# Building a Helical Minibinder against a Replication Initiator A Domain

The target is the replication initiator A N-terminal domain-containing protein from Bacillota, a member of a family that helps start DNA replication. The binder is a 70-residue helical minibinder. Every structure and outcome below was computed by a structure prediction model; no binding was measured.

Target sequence: MTEKTFDGLSGDAKILYGLCLDRVSLSRKNRWVDATGRIYIYYTLNSIMGDVGCAVQKAVKLLGELEKYGLIERVRQGQGRPSRIYVKNFLPPLRKSKHKDFDNHSSETSKTKVQGLRISKANNTEKNYTDMNETNRILSGMGCDDDAREQYREYFREKLAIEDLKERYPYDRETLDGIEELILDVVCSGKKTIRVQGENFPAGVVKSRFMKLRFDHIEYVMEQLQKTTTDIRNIRQYIIAALYNAPCTIDSYYRQAVRHDFAYPEDKKEAIQDEGHTL

Starting design: MSRRDRIALRQLRLAVLQIRKAGVPSVEEFRRQLREVVAQLERQGFDVTVVRREARRFVRQEAIDRRQAQ

Predicted starting complex, target first:
Amino acid sequence: MTEKTFDGLSGDAKILYGLCLDRVSLSRKNRWVDATGRIYIYYTLNSIMGDVGCAVQKAVKLLGELEKYGLIERVRQGQGRPSRIYVKNFLPPLRKSKHKDFDNHSSETSKTKVQGLRISKANNTEKNYTDMNETNRILSGMGCDDDAREQYREYFREKLAIEDLKERYPYDRETLDGIEELILDVVCSGKKTIRVQGENFPAGVVKSRFMKLRFDHIEYVMEQLQKTTTDIRNIRQYIIAALYNAPCTIDSYYRQAVRHDFAYPEDKKEAIQDEGHTL
Amino acid sequence: MSRRDRIALRQLRLAVLQIRKAGVPSVEEFRRQLREVVAQLERQGFDVTVVRREARRFVRQEAIDRRQAQ
């Protein structure tokens, strides 16, 4: 078997691989699991052409490239049936220094269609420009002085659109201020580990995830706080865990919520009655 | 906010998450795909006034996110 590395893939092949990982998460038809427990997908050439923005010849070439690199396996099912595509995780050899960061992403319990390799695709871009193990080591040991903390405050105010959040949640401005300070406490921590949900994680891993927070992650956490009892003895640790997990759980949450909307005809019956009464 | 508005907004949020996960080359393409989502919701009979407002907020946030990633 020829040794193959992800860096040898074309840019479009890396994109197609990420698209394949997205399809693994298709929940309504996710019973596409064979008898040995392997998850598979269906992905037509027409869909690939549209999603990648390429002609059919390139779509075929890209699939062949992924198969040659061992990132997918195609299994024909006979005439008239679409081929099964088994998407393989990119798992580098045992924990040499650079591959710990992939395990951290996989072990984030974002088991929600863990986009370990989609995350790895985005992280591969960062890995190509930075050493992920060195980045985690630097972040783990790095505290902030007051000047650096204010630089991070400006960074997050813009990135998370803090003022837009306060406009949207006018009665929760103090909670948003508290969330901002918690984010700064995490990213500016000088400790080697940060405790999340009763477990210690390398501080660099936690900081790296907090640096990727977005406006919609904060909205998601705000919504979760409104639904959850606040009888919690350590509200700071609860919010830190919610922020830490938000990138991993937000997709599954909204997918399930949409699935629920379709599965419960009560909403249709209620809507029909409302229309009838307004006549 | 009506129950139908909440249903439409959940579908918009899921679509945003899926578009971001798939990746798009620009804010303009992100906006284009969101316009398609809004148009589909309108064809399904949803009131798109609230949906369009929320979609515009997502487009603005995508622009901010991309600028800071550079």

The starting design lays its first and third helices on the target. On helix 1, Leu14 sits against target residues Tyr254, Arg255 and Val258, while Arg10 and Arg13 form salt bridges with target Asp261 and Glu219. On helix 3, Glu54 pairs with target Arg168, Arg60 pairs with target Asp164, and Phe58 rests on target Asp216. Arg57 lies close to target Arg168, which has the same charge.

Each trial introduces two mutations into the parent, the best design so far. When a pair is tested together, its effect belongs to the pair unless another trial separates the two.

## Trial 1: L14Y and F58W

Introduced into the binder, L14Y and F58W give a predicted affinity that is severely compromised, so the parent is kept. In the parent, Leu14 packs against target Tyr254, Arg255 and Val258, and Phe58 against target Asp216. With both mutations the model finds no reliable placement for the binder, so there are no new contacts to compare. The extra bulk of Trp58 may fit poorly, but the pair doesn't show which mutation is at fault.

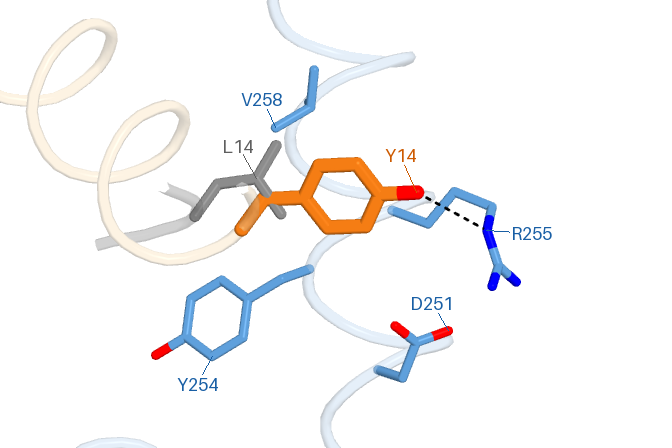
Close-up of L14Y near target residues Asp251, Tyr254, Arg255 and Val258, with the old side chain in gray, the new one in orange and the target's residues in blue. The close-ups each come from a single predicted structure, whose polar contacts are dashed; the text follows the consensus of the predictions, so the two can differ.

## Trial 2: L14E and R60Q

Change: L14E with R60Q. Predicted effect on the binder's hold on the target: much looser. The parent is unchanged. Leu14 offers a nonpolar side chain to target Val258 and its neighbors, and Arg60 forms a salt bridge with target Asp164. The mutant's position on the target is again unresolved. A likely reason is that Glu14 puts a charge where a nonpolar side chain had packed, though the loss of Arg60's charge may also matter.

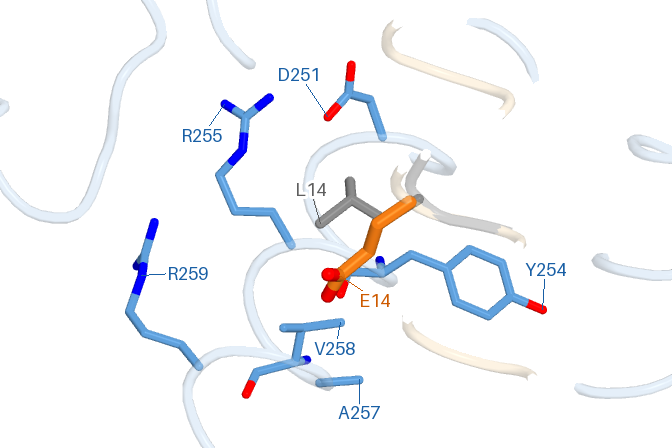
Close-up of L14E, laid onto the earlier design's pose, near target residues Asp251, Tyr254, Arg255, Ala257, Val258 and Arg259.

## Trial 3: Q11P and R57L

Predicted effect of Q11P and R57L on target engagement: improved relative to the parent. The double mutant becomes the new parent. Arg57 had been packing on target Arg168 despite their like charges. Leu57 instead packs on target Ala161, Asp164 and Phe215, and the whole binder shifts. Pro11 keeps only a marginal contact with target Val258, where Gln11 had packed. Relief of the Arg57–Arg168 repulsion probably contributes, although Q11P was not tested alone.

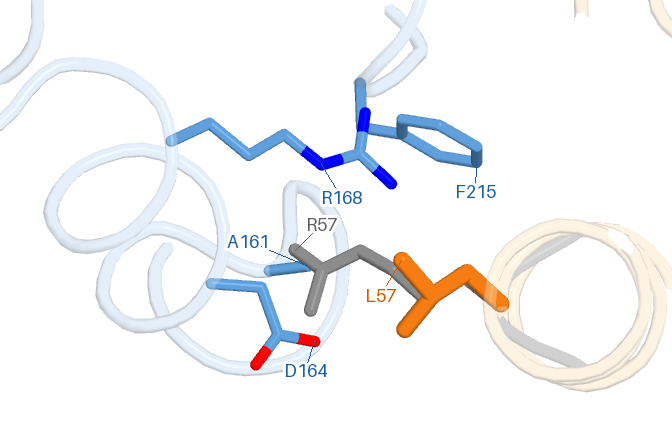
Close-up of R57L, with the old binder laid onto the new pose, near target residues Ala161, Asp164, Arg168 and Phe215.

## Trial 4: R13K and Q70E

Following R13K and Q70E, the complex with the target is predicted to be about equally stable, and the parent stays in place. Arg13 forms a salt bridge with target Glu219, and packs on and hydrogen-bonds to target Tyr254. Lys13 keeps the salt bridge and the packing but loses the hydrogen bond. Residue 70 has only slight contact with the target either way. The near-tie is plausibly due to Lys13 preserving the positive charge opposite Glu219.

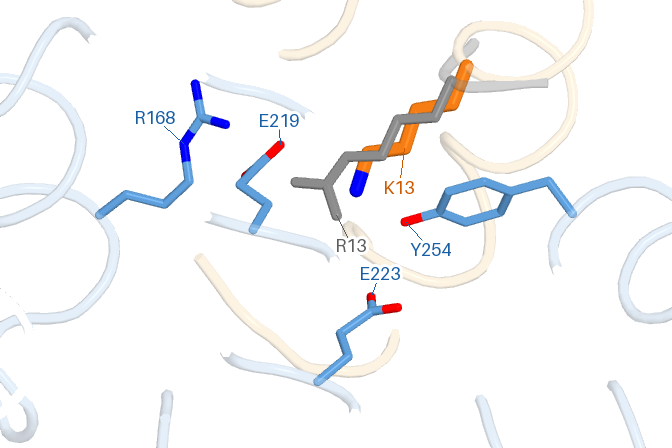
Close-up of R13K near target residues Arg168, Glu219, Glu223 and Tyr254.

## Trial 5: R4S and E54K

Against the target, R4S and E54K are predicted to make for a far worse binder, and the parent is retained. Glu54 forms a salt bridge with target Arg168. Lys54 sits near that same arginine with a matching charge, though it gains a salt bridge with target Glu219 and still packs on target Phe215. Arg4 had packed on target Ile272; Ser4 instead packs on target Glu275 and hydrogen-bonds to it through its backbone. The reversed charge facing Arg168 is the likelier cause, but R4S cannot be excluded.

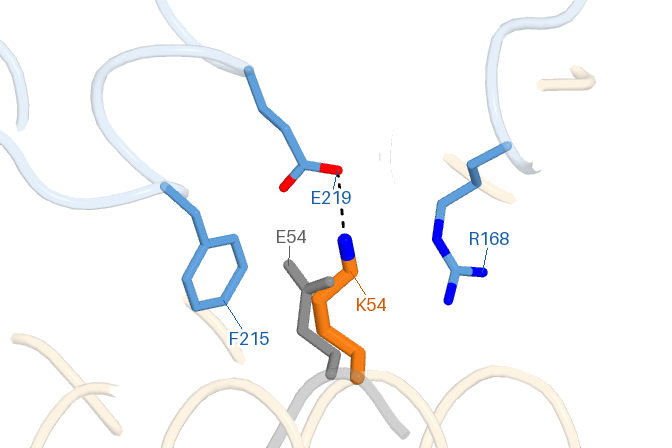
Close-up of E54K near target residues Arg168, Phe215 and Glu219.

## Trial 6: R4Q and L57R

Introduced into the binder, R4Q and L57R give a predicted affinity that is greatly compromised. The parent stands. Arg57 forms a salt bridge with target Asp164 but returns a positive charge to the neighborhood of target Arg168, and packing on target Ala161 is lost. Gln4 makes no lasting contact, whereas Arg4 packed on target Ile272. The binder also shifts on the target. As in trial 3, like charges at Arg168 may explain part of the result.

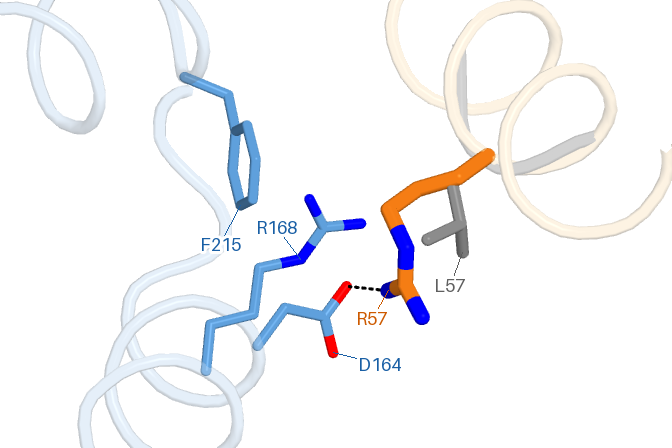
Close-up of L57R, with the old binder laid onto the new pose, near target residues Asp164, Arg168 and Phe215.

## Trial 7: R4Y and Q68I

Change: R4Y with Q68I. Predicted effect on the binder's hold on the target: much looser. Neither mutation is carried forward. Gln68 hydrogen-bonds to the backbone of target Val56 and to target Gln57, and packs on target Ala55 and Val56. Ile68 packs on target Tyr155 and Lys159 instead, in a shifted pose, while Tyr4 loses Arg4's contact with target Ile272. Isoleucine's side chain cannot form hydrogen bonds, which probably accounts for some of the loss.

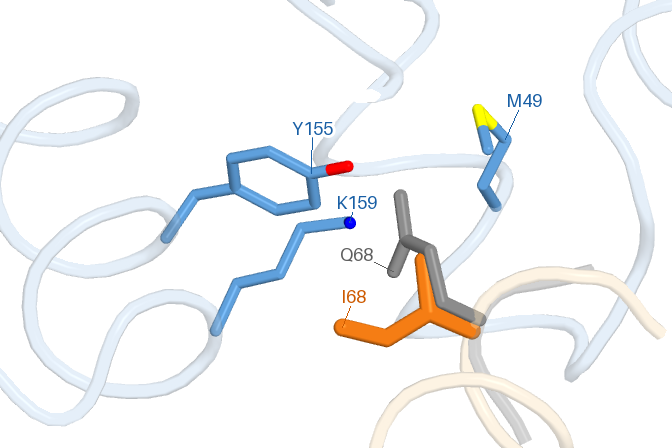
Close-up of Q68I, with the old binder laid onto the new pose, near target residues Met49, Tyr155 and Lys159.

## Trial 8: K21R and F58M

Predicted effect of K21R and F58M on target engagement: reduced relative to the parent, which remains in use. Arg21 gains a salt bridge with target Asp251 while staying close to the like-charged target Arg255. Met58 still packs on target Phe215 but loses Phe58's contact with target Asp216. Elsewhere, Arg53 loses its salt bridges with target Asp164 and Glu167. Replacing an aromatic ring with a flexible chain at position 58 may outweigh the new salt bridge.

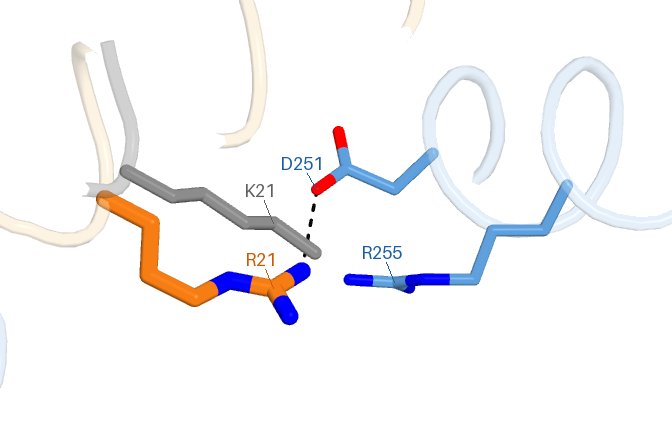
Close-up of K21R near target residues Asp251 and Arg255.

## Trial 9: F58L and R60E

Following F58L and R60E, the complex with the target is predicted to be far less stable, so the parent holds. Phe58 packs on target Phe215 and Asp216, but Leu58 makes no steady contact with the target. Arg60 only grazed target Glu158, and Glu60 makes no lasting contact at all. The pose shifts as well. The smaller, non-aromatic Leu58 probably fails to fill Phe58's place, though R60E could share the blame.

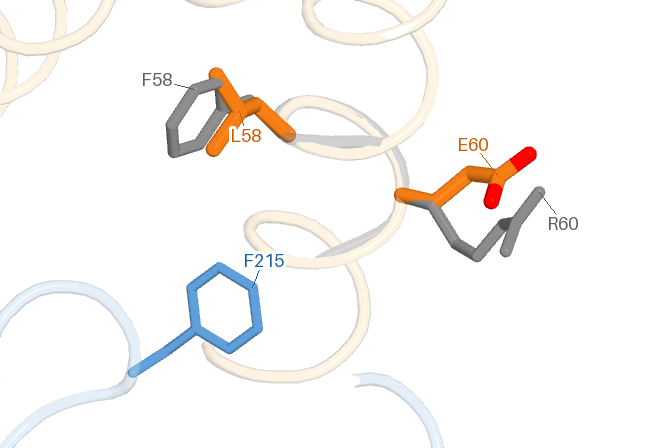
Close-up of F58L and R60E, with the old binder laid onto the new pose, near target residue Phe215.

## Trial 10: L17I and E54D

Against the target, L17I and E54D are predicted to make for a better binder, and this version becomes the parent. The direct contacts hardly change. Ile17 packs on target Ile250 and Asp251 as Leu17 did, and Asp54 keeps both the salt bridge with target Arg168 and the packing on target Phe215. Gln61 gains a hydrogen bond to the backbone of target Lys159, while Arg13 loses one to target Tyr254. These small differences don't clearly explain the gain.

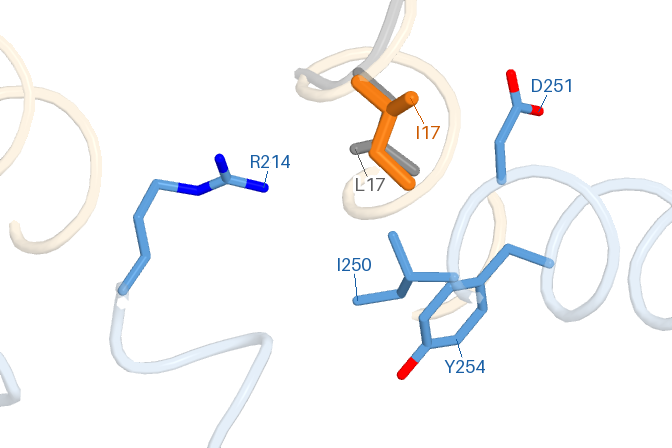
Close-up of L17I near target residues Arg214, Ile250, Asp251 and Tyr254.

## Trial 11: R13F and K21S

Introduced into the binder, R13F and K21S give a predicted affinity that is drastically compromised. The parent is not replaced. Arg13 forms a salt bridge with target Glu219 and packs on target Phe215 and Tyr254; Lys21 forms a salt bridge with target Asp251. For the mutant, the model cannot settle where the binder sits. Each mutation removes a positive charge that had faced a target acid, which is a reasonable explanation for the loss.

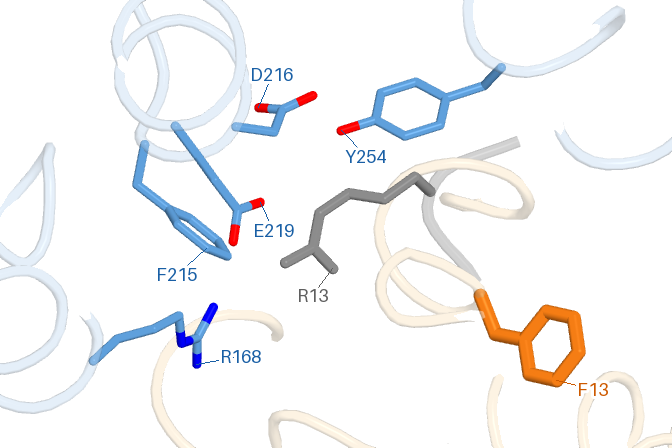
Close-up of R13F, laid onto the earlier design's pose, near target residues Arg168, Phe215, Asp216, Glu219 and Tyr254.

## Trial 12: L9A and A69R

Change: L9A with A69R. Predicted effect on the binder's hold on the target: much looser. The parent goes on unaltered. Leu9 has only a slight contact with target Arg168, and Ala69 has no steady one, yet the mutant's placement becomes uncertain. Lost target contacts therefore don't explain the drop. Leu9 may instead help pack the binder's own helices together, a role the smaller Ala9 would fill less well.

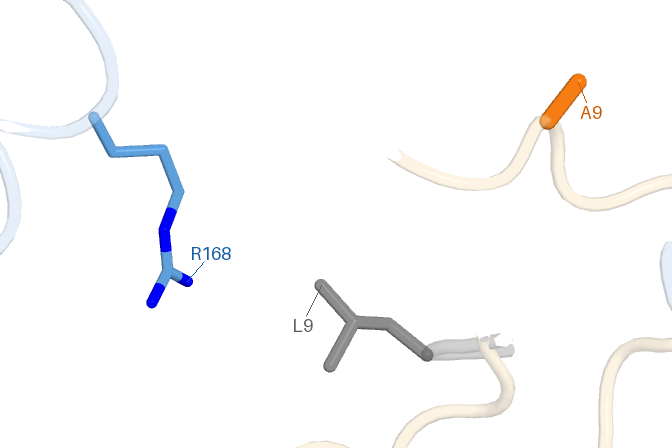
Close-up of L9A, laid onto the earlier design's pose, near target residue Arg168.

## Trial 13: L9V and A69Q

Predicted effect of L9V and A69Q on target engagement: strongly reduced relative to the parent, which is kept. The same two positions, both nearly free of target contact, are changed in a milder way, since valine is closer to leucine than alanine is. Even so, the model gives no dependable placement. The contacts again offer no explanation, and the two mutations cannot be told apart.

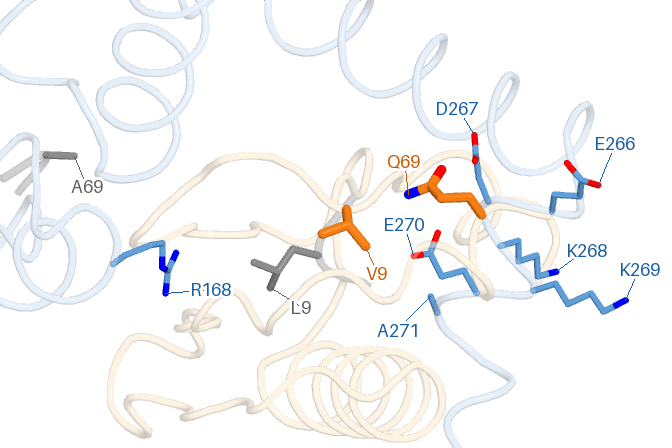
Close-up of L9V and A69Q, laid onto the earlier design's pose, near target residues Arg168, Glu266, Asp267, Lys268, Lys269, Glu270 and Ala271.

## Trial 14: V50L and Q61N

Following V50L and Q61N, the complex with the target is predicted to be more stable, and the pair enters the parent. Asn61 keeps Gln61's hydrogen bonds to the backbone of target Lys159 and Phe215 and still packs on target Arg214, but gives up packing on Lys159 and Phe215. Position 50 has no steady target contact before or after. Arg67 gains a hydrogen bond to the backbone of target Asn46. Asparagine's shorter side chain may suit this spot because it retains the amide group.

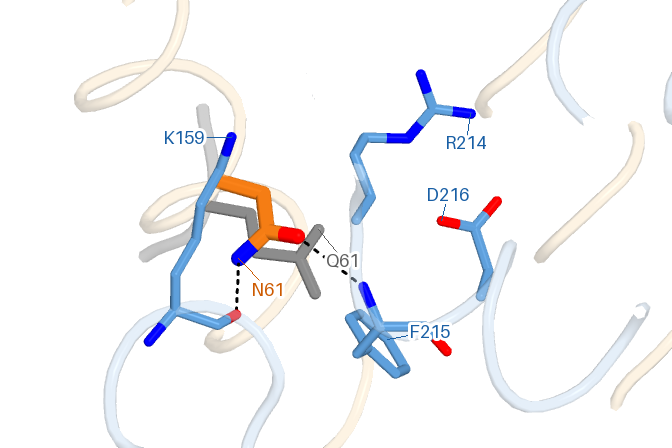
Close-up of Q61N near target residues Lys159, Arg214, Phe215 and Asp216.

## Trial 15: R3Y and R10G

Against the target, R3Y and R10G are predicted to make for a far worse binder. The parent is left as it was. Arg10 forms salt bridges with target Glu223 and Asp261 and packs on target Tyr254 and Ala257. Gly10 has only a faint contact with target Val258. Tyr3 just reaches target Asp261, and the binder shifts. The loss of Arg10's charged side chain is the likeliest reason, although R3Y came with it.

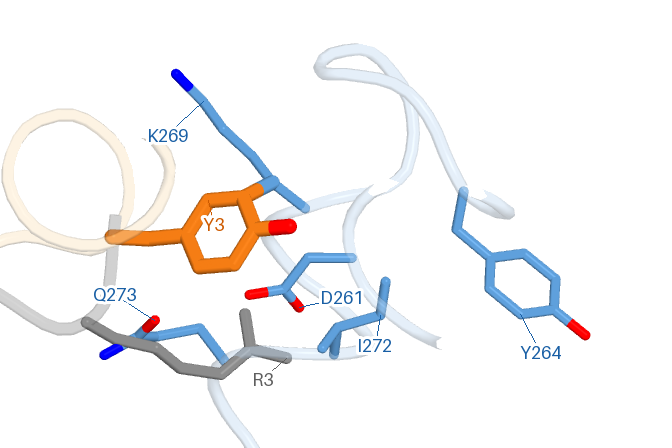
Close-up of R3Y, with the old binder laid onto the new pose, near target residues Asp261, Tyr264, Lys269, Ile272 and Gln273.

## Trial 16: K21Y and Q68F

Introduced into the binder, K21Y and Q68F give a predicted affinity that is heavily compromised, and the parent remains. Lys21 forms a salt bridge with target Asp251. Gln68 hydrogen-bonds to the backbone of target Val56 and to target Gln57. In the mutant, the binder's location is unresolved. Phe68, like Ile68 in trial 7, has no side-chain group for those hydrogen bonds, which may explain part of the loss; Tyr21 also lacks lysine's charge.

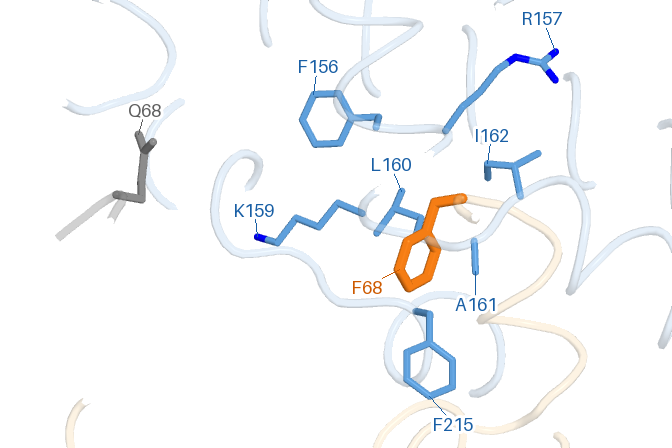
Close-up of Q68F, laid onto the earlier design's pose, near target residues Phe156, Arg157, Lys159, Leu160, Ala161, Ile162 and Phe215.

## Trial 17: L14Y and R53Q

Change: L14Y with R53Q. Predicted effect on the binder's hold on the target: tighter. The pair is adopted. Tyr14 still packs on target Arg255 and Val258 but no longer on Tyr254. Gln53 gives up Arg53's salt bridges with target Asp164 and Glu167, yet it still packs on Asp164 and hydrogen-bonds to target Arg168. Removing a positive charge from beside Arg168 may help. L14Y also appeared in trial 1, with F58W and in an earlier parent, so tyrosine at position 14 is not ruled out by that result.

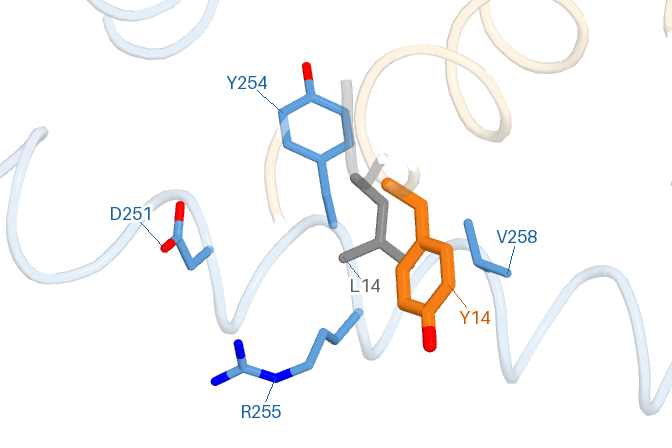
Close-up of L14Y near target residues Asp251, Tyr254, Arg255 and Val258.

## The Final Design

The product of trial 17 is the best design overall, and it is predicted to be far better than the starting one. It carries Q11P, R57L, L17I, E54D, V50L, Q61N, L14Y and R53Q.

Final design: MSRRDRIALRPLRYAVIQIRKAGVPSVEEFRRQLREVVAQLERQGFDVTLVRQDARLFVRNEAIDRRQAQ

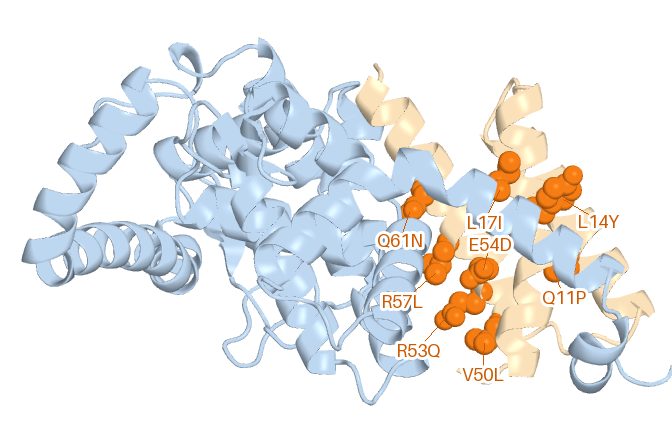
The whole final complex, with the target in pale blue, the binder in pale orange and the side chains that differ from the start shown as orange spheres.

## What This Target Wants from a Binder

The predictions favor matching charge carefully along both helices. Around target Arg168, they favor an acid at binder position 54, where Glu and Asp both serve, and a nonpolar Leu at 57. Lys54 and Arg57 both coincided with large losses, each alongside a change at Arg4. On helix 1, a positive charge at position 13 suits target Glu219, with Arg and Lys about equal, and Arg10 suits target Asp261. Lys21 faces target Asp251; all its replacements lost ground, but always with a second mutation.

Position 58 favors Phe against target Phe215 and Asp216: Trp, Met and Leu all fared worse, each in a pair. Position 68 favors Gln, which can hydrogen-bond near target Val56 and Gln57, over nonpolar Ile or Phe. At position 61, Asn keeps the useful backbone hydrogen bonds. Position 14 accepts Leu or Tyr, while Glu is best avoided, with the doubt that it was tested beside R60Q.

Finally, contact with the target is not everything. Leu9 barely meets it, yet both pairs that changed Leu9 and Ala69 were predicted to fail badly, so such positions deserve caution too.